Mutations in a minibinder against a RelE/ParE family toxin

The target is a type II toxin-antitoxin system RelE/ParE family toxin from Planctomycetota.

Target sequence: MSLRLVILPRAELDVAAIFNYIHERNAKGALDWLTAFEVASTKTVNFPESYSLAPEDLSLNRQVRQFFFRTRKGHMYRGLFVVVGDELRVLRVRGKGQPPLAEDELDDSE

Starting binder: DIQSEQEEVDGYVSQLSQALKEGDADKAKQIKKDAKEAIKNFTAPEAWTETMKSLLRRVIAYGLDKEMKKIAEKAAQ

Predicted starting complex, target first:
């Protein structure tokens, strides 16, 4: 059964913030970054259970998983997601080195 | 290509800054209108899903709007 990729509002804001941060420094780099996000997120749909649980899930037990992506010269980023019904919902997008998110930062209600 | 279209959109930020320095409100209004139209017609990679194409356009529009507000706030000080 094929999952539908959904970018939730908080994840969209994360993407917008990171994209524009990079764009202020390197416009082509921002496009490369968003392309890397597109490739990784669309690949996740194929075998979502093969992706590791996010550190955040240790205290939540909600099956929050993560995928990683980067550009060739860029820092590593991760997308946090859950599967709900026929949807793969991207909850948040963050740099790999940022602290784990609190429970209220992973709410998929919008 | 996408890079040249993004550079065109970035150019509207510079034009807006200049129009506001000149105190030309009509020109500033027209530049904002032109920028929104350019983003509406922004060419996303054809291989992307419609979801991701829409995300690209919204992300670019969001950044443009934020920069234009920042420029307008600075001009109002």
């Amino acid at each position: 059964m094929s999952l539908r990729l959904v970018i939730l509002p908080r994840a969209e804001l994360d993407v917008a913030a990171i994209f524009n941060y990079i764009h202020e420094r390197n416009a082509k780099g921002a496009l490369d970054w968003l392309t890397a996000f597109e490739v990784a997120s669309t690949k996740t749909v194929n075998f979502p259970e093969s992706y590791s649980l996010a550190p955040e899930d240790l205290s939540l037990n909600r099956q929050v998983r993560q995928f990683f992506f980067r550009t060739r010269k860029g820092h590593m980023y991760r997308g946090l997601f859950v599967v709900v019904g026929d949807e793969l919902r991207v909850l948040r997008v963050r740099g790999k080195g940022q602290p784990p998110l609190a429970e209220d930062e992973l709410d998929d209600s919008e | 290509d996408i890079q040249s279209e993004q550079e065109e959109v970035d150019g509207y930020v510079s034009q807006l800054s200049q129009a506001l320095k000149e105190g030309d409100a009509d020109k500033a209004k027209q530049i904002k209108k032109d920028a929104k139209e350019a983003i509406k017609n922004f060419t996303a990679p054809e291989a992307w899903t419609e979801t991701m194409k829409s995300l690209l356009r919204r992300v670019i529009a969001y950044g443009l709007d934020k920069e234009m507000k920042k420029i307008a706030e600075k001009a109002a000080q």

All structures and changes in binding described here are computed predictions, and none has been checked by experiment.

1. V59, in the binder's third helix, rests against the target's A16 and F19. What does V59I do? The design is less likely to bind, by the model, and has no reliable bound structure. Isoleucine is only one carbon larger, so the fit here may be tight. The starting design stays.

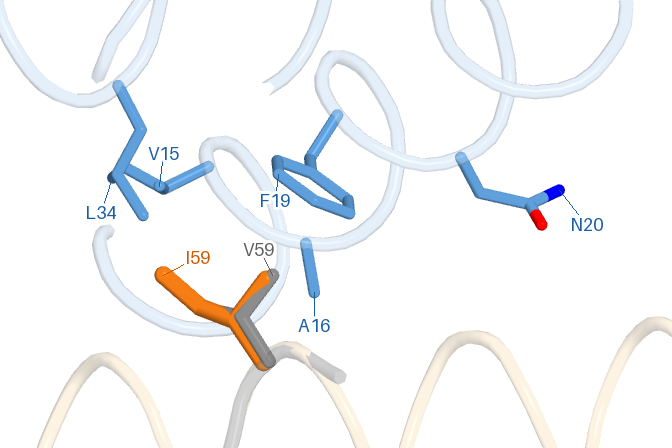
V59I near the target's A16, F19 and N20, with the old side chain gray, the new one orange and target residues blue. Each close-up shows one of several predicted models, with close polar atoms joined by dashes; a bond that most other predictions lack is treated as absent in the text.

2. The binder's neighboring I60 also leans on the target's F19. How does I60S fare? The model makes it far less likely to bind and cannot place it with confidence. A small, polar serine probably cannot cover the aromatic ring as isoleucine does. I60 is kept.

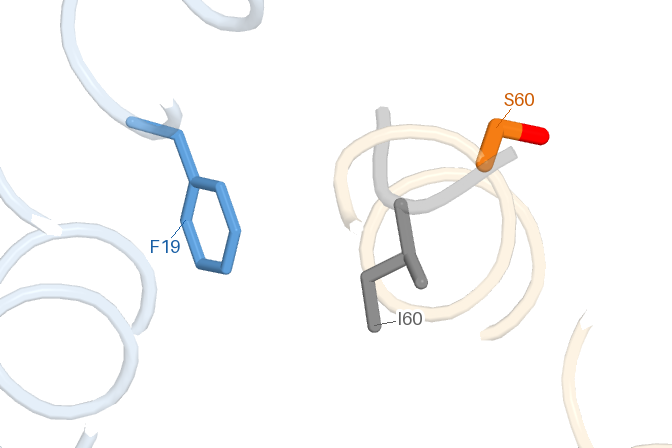
I60S beside the target's F19.

3. In the binder's third helix, L56 meets the target's L34, while E67 has no lasting contact. What follows from L56Y with E67R? This design is more likely to bind, by the model, and becomes the best design so far. Y56 still meets L34, and R67 grazes the target's H23. The broader ring or the reversed charge could help, but this pairing cannot show which.

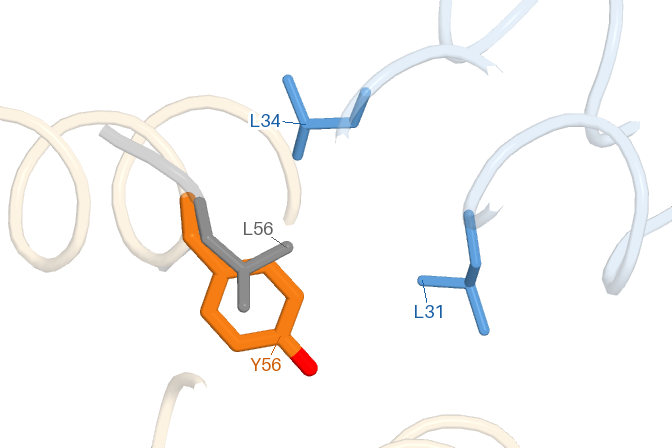
L56Y with the target's L31 and L34.

4. The binder's loop residue W48 lies against the target's L34, T35 and E38, while G63 in helix 3 just brushes the target's N20. What about W48F with G63Y? Binding is less likely, by the model, and both mutations are dropped. F48 keeps the same partners, and Y63 settles against the target's N20 and H23. The contacts do not explain the decline, and either mutation could be responsible.

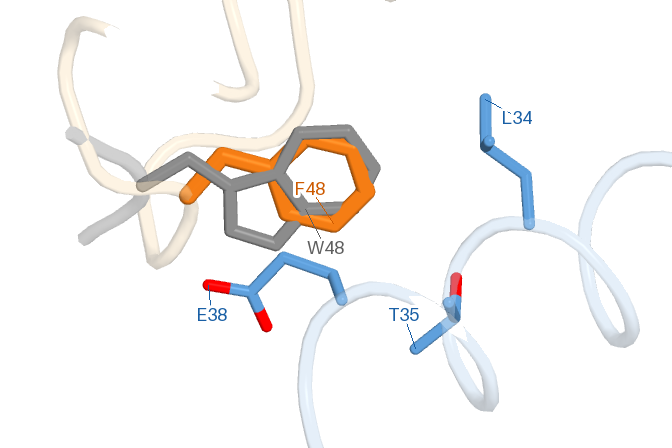
W48F with the target's L34, T35 and E38.

5. The binder's Y56 sits against the target's L34. What happens with Y56R? By the model, the design is much less likely to bind, and no convincing complex emerges. Leucine and tyrosine both offer L34 a nonpolar surface, whereas arginine probably brings a charge to a patch that cannot compensate for it. Y56 stays.

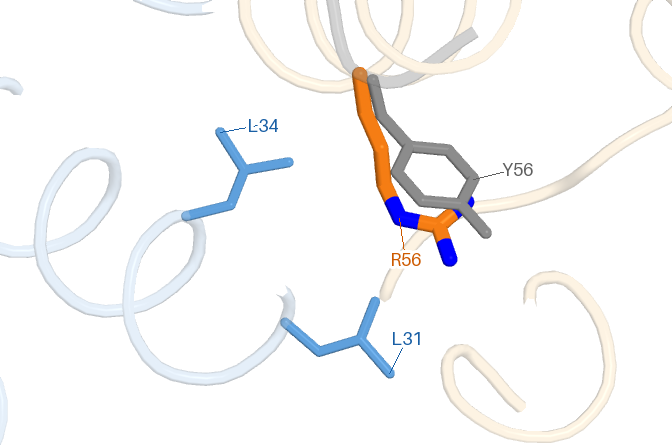
Y56R near the target's L31 and L34.

6. The binder's W48 spans the target's L34, T35 and E38. How does W48V compare? It is less likely to bind than the best design so far, by the model, so tryptophan remains. V48 loses the packing and makes only a backbone hydrogen bond to E38. Valine seems too short to cover this stretch of target helix.

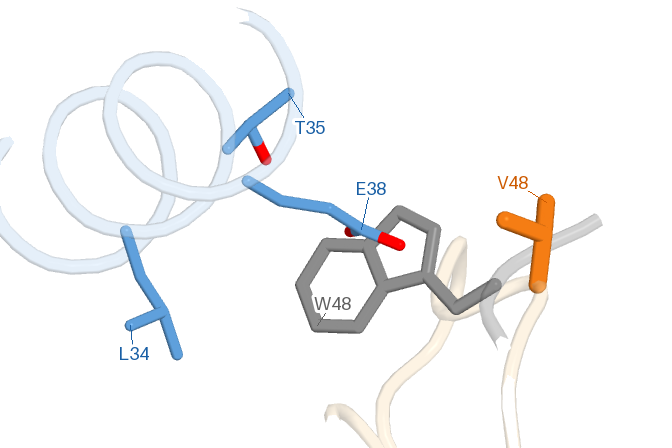
W48V beside the target's L34, T35 and E38.

7. Q6, in the binder's first helix, hydrogen-bonds to the target's H23 and touches its L31. What is the effect of Q6L? The model finds binding more likely, making this the best design so far. L6 nestles against the target's F19, H23 and A27, with a backbone hydrogen bond to H23. Covering this largely nonpolar patch appears to be worth more than glutamine's polar contact.

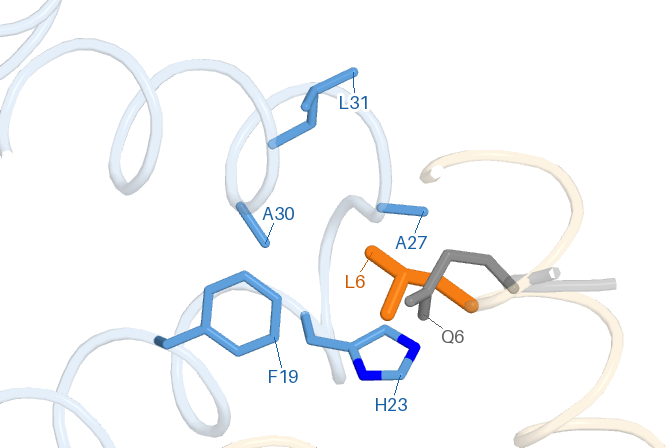
Q6L among the target's F19, H23, A27, A30 and L31.

8. In helix 3, the binder's L55 contacts the target's I7, E12 and F37, and R67 grazes the target's H23. What do L55H and R67L do together? They leave the design far less likely to bind, by the model, with no dependable placement on the target, and are discarded. A polar histidine may suit I7 and F37 poorly, though the mutations are not tested separately.

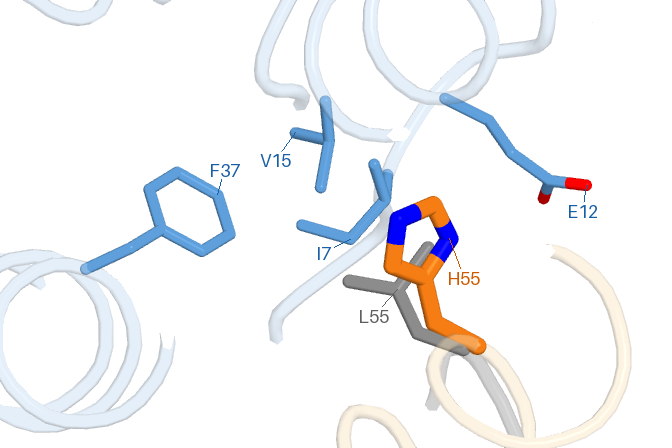
L55H, laid onto the earlier design's pose, with the target's I7, E12, V15 and F37.

9. The binder's Y56 still touches the target's L34. What does Y56L do now that L6 is present? The design is about as likely to bind, by the model, and Y56 is retained. L56 also reaches L34, while the binder's L6 picks up the target's L31 but loses F19 and its backbone bond to H23. Either nonpolar side chain seems adequate in this setting.

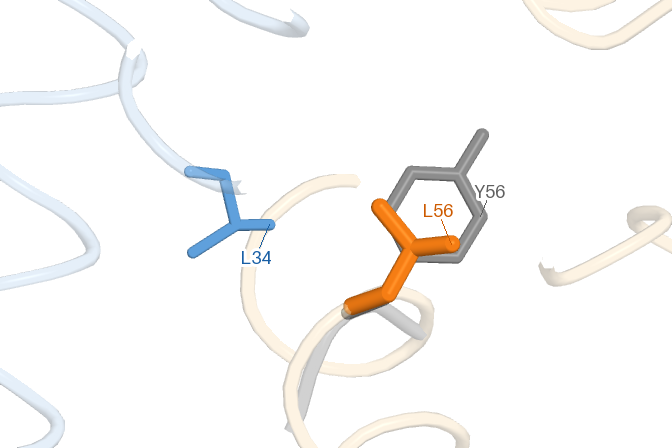
Y56L next to the target's L34.

10. D10, in the binder's first helix, hydrogen-bonds to the target's H23. What comes of D10P? The resulting design is more likely to bind, by the model, and takes over as the best design so far. P10 has no persistent target contact, the binder's L6 loses the target's A27, and its L55 loses the target's F37. These losses do not explain the gain. Proline often bends a helix, so helix 1 may sit differently, or removing the charge may help.

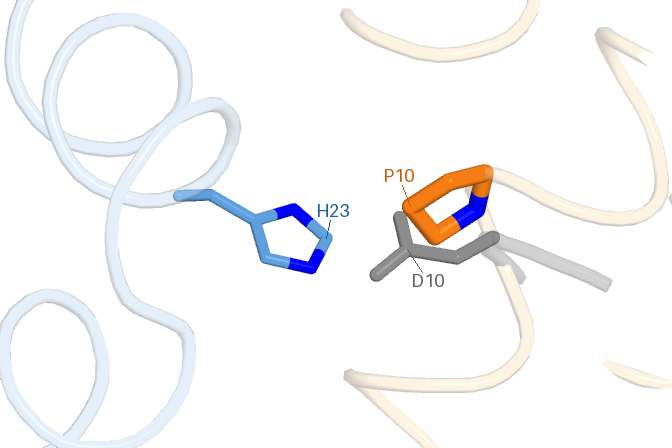
D10P near the target's H23.

11. With P10 in place, the binder's Y56 continues to meet the target's L34. How does Y56L fare here? The model now rates the design less likely to bind, so tyrosine stays. L56 keeps the L34 contact, and the binder's L55 regains the target's F37, which leaves the drop unexplained. Set beside design 9, this suggests that tyrosine's value depends on the rest of the binder.

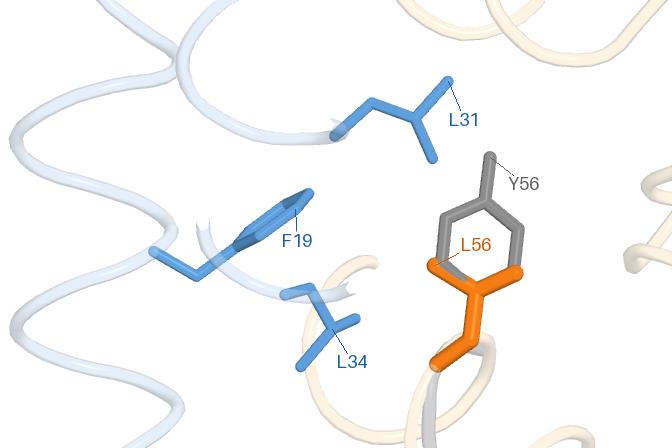
Y56L with the target's F19, L31 and L34.

12. In helix 3, the binder's M52 lies on the target's F37 and E38, and L55 on the target's I7 and E12. What is the result of M52P with L55A? Binding becomes far less likely, by the model, and neither mutation is kept. No trustworthy bound structure is found. Both remove nonpolar bulk, and proline may also distort the helix, but their shares cannot be separated.

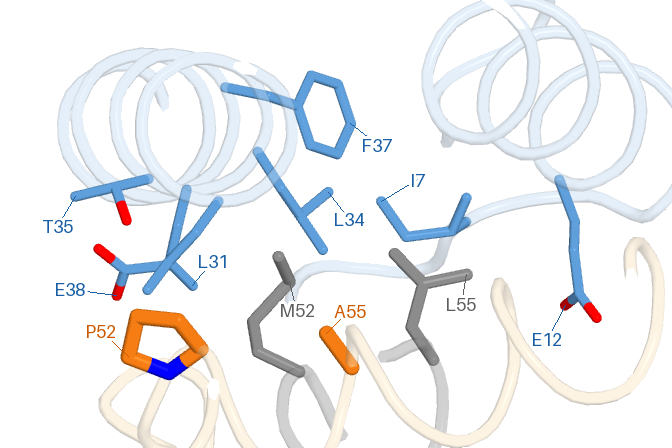
M52P and L55A, laid onto the earlier design's pose, with target residues including I7, E12, F37 and E38.

13. The binder's Y56 contacts the target's L34, while K74, late in helix 3, has no regular partner on the target. What about Y56L with K74E? By the model, this design is less likely to bind, and it is set aside. L56 touches L34, the binder's L55 regains the target's F37, and E74 stays unengaged. The result resembles design 11, so Y56L could account for it alone.

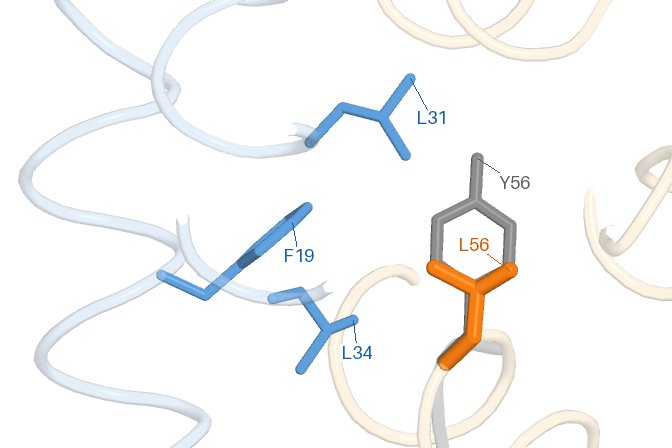
Y56L near the target's F19, L31 and L34.

14. I2, in the binder's first helix, touches the target's L31, and K70 in helix 3 makes no sustained contact. How do I2L and K70R perform? The pair makes binding less likely, by the model, and is not carried forward. L2 still touches L31, and R70 skims the target's E24. Both mutations preserve the side chain's character, and the contacts point to neither as the cause.

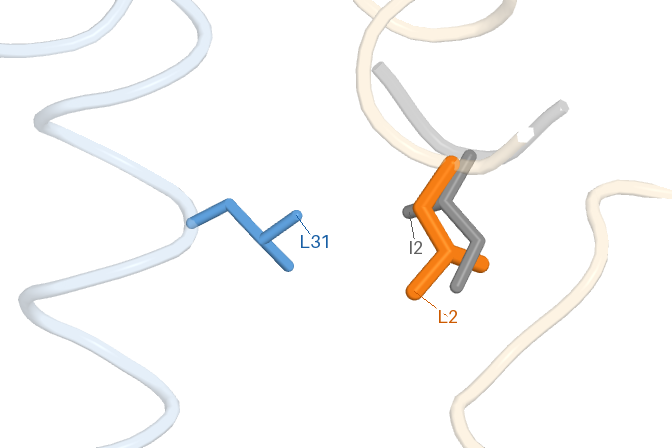
I2L beside the target's L31.

15. Neither K66 nor K74, in the binder's third helix, holds a contact with the target. What do K66Q and K74E change? The likelihood of binding is essentially unchanged, by the model, and both lysines stay. Q66 and E74 are equally uninvolved, which probably explains why the shift in charge matters so little.

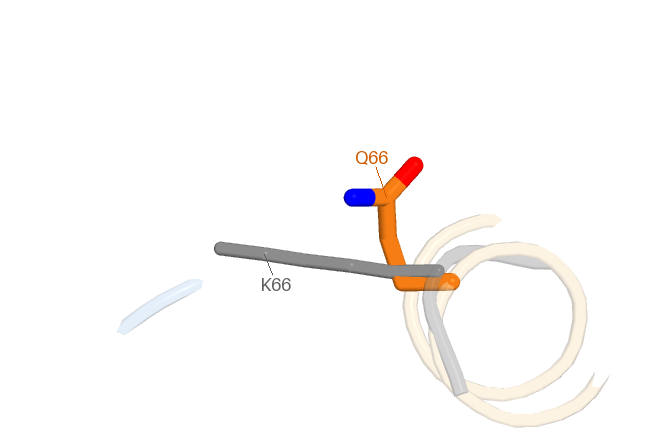
K66Q, with no target residue close enough to be drawn.

16. The binder's I60 still rests on the target's F19. What does I60S do alongside L6, P10, Y56 and R67? The design is far less likely to bind, by the model, and I60 remains. S60 only skims the target's F19 and N20. The binder's Y56 now reaches F19 and its L55 reaches the target's F37, but these contacts apparently cannot replace isoleucine's packing.

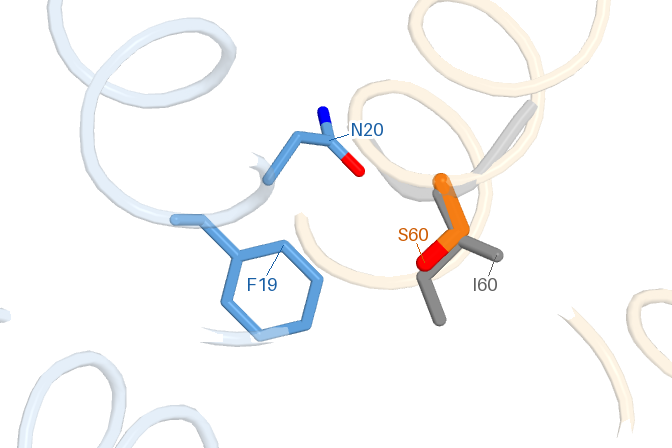
I60S with the target's F19 and N20.

17. The binder's S17, in helix 1, has no stable target contact, while I60 covers the target's F19. What happens when S17E accompanies I60S? The model judges the design much less likely to bind, and both are rejected. E17 stays unengaged, and S60 hardly reaches the target's F19 and N20. The binder's L6 trades the target's F19 and H23 for L31, its P10 meets H23, and its W48 trades the target's T35 for L31. I60S alone causes a large drop in design 16, so it is the probable cause.

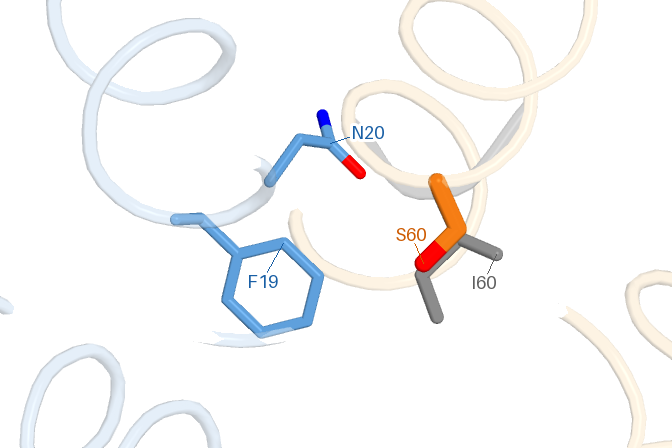
I60S near the target's F19 and N20.

The best design overall is design 10, which carries Q6L, D10P, L56Y and E67R. By the model, it is far more likely to bind than the starting design, and its interface is predicted with confidence.

Final binder: DIQSELEEVPGYVSQLSQALKEGDADKAKQIKKDAKEAIKNFTAPEAWTETMKSLYRRVIAYGLDKRMKKIAEKAAQ

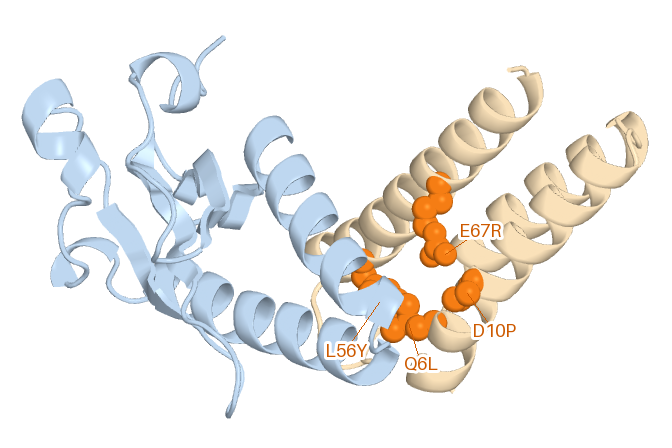
The whole final complex, with the target pale blue, the binder pale orange and side chains that differ from the start as orange spheres.

The predictions favor a binder that covers the target's helical surface with closely fitted nonpolar side chains. The target's F19 is central, met by the binder's L6, V59 and I60. Leucine is preferred to glutamine at 6, valine to isoleucine at 59, and isoleucine strongly to serine at 60. The target's L34 suits a large ring at binder position 48 and an uncharged, nonpolar surface at 56, where tyrosine matches or beats leucine.

Around this core, the binder's M52 covers the target's F37 and E38, L55 meets I7 and E12, Y62 meets L13 and A16, and I2 meets L31. The binder's R58 forms a salt bridge with the target's E12, though it is never varied. Near the target's H23, the predictions favor proline over aspartate at binder position 10, for unclear reasons, while positions 66 and 74 appear tolerant.

The predictions argue against serine at binder position 60, arginine at 56, extra bulk at 59 and a short side chain at 48. They also suggest leaving M52 and L55 intact, although that evidence comes only from paired mutations.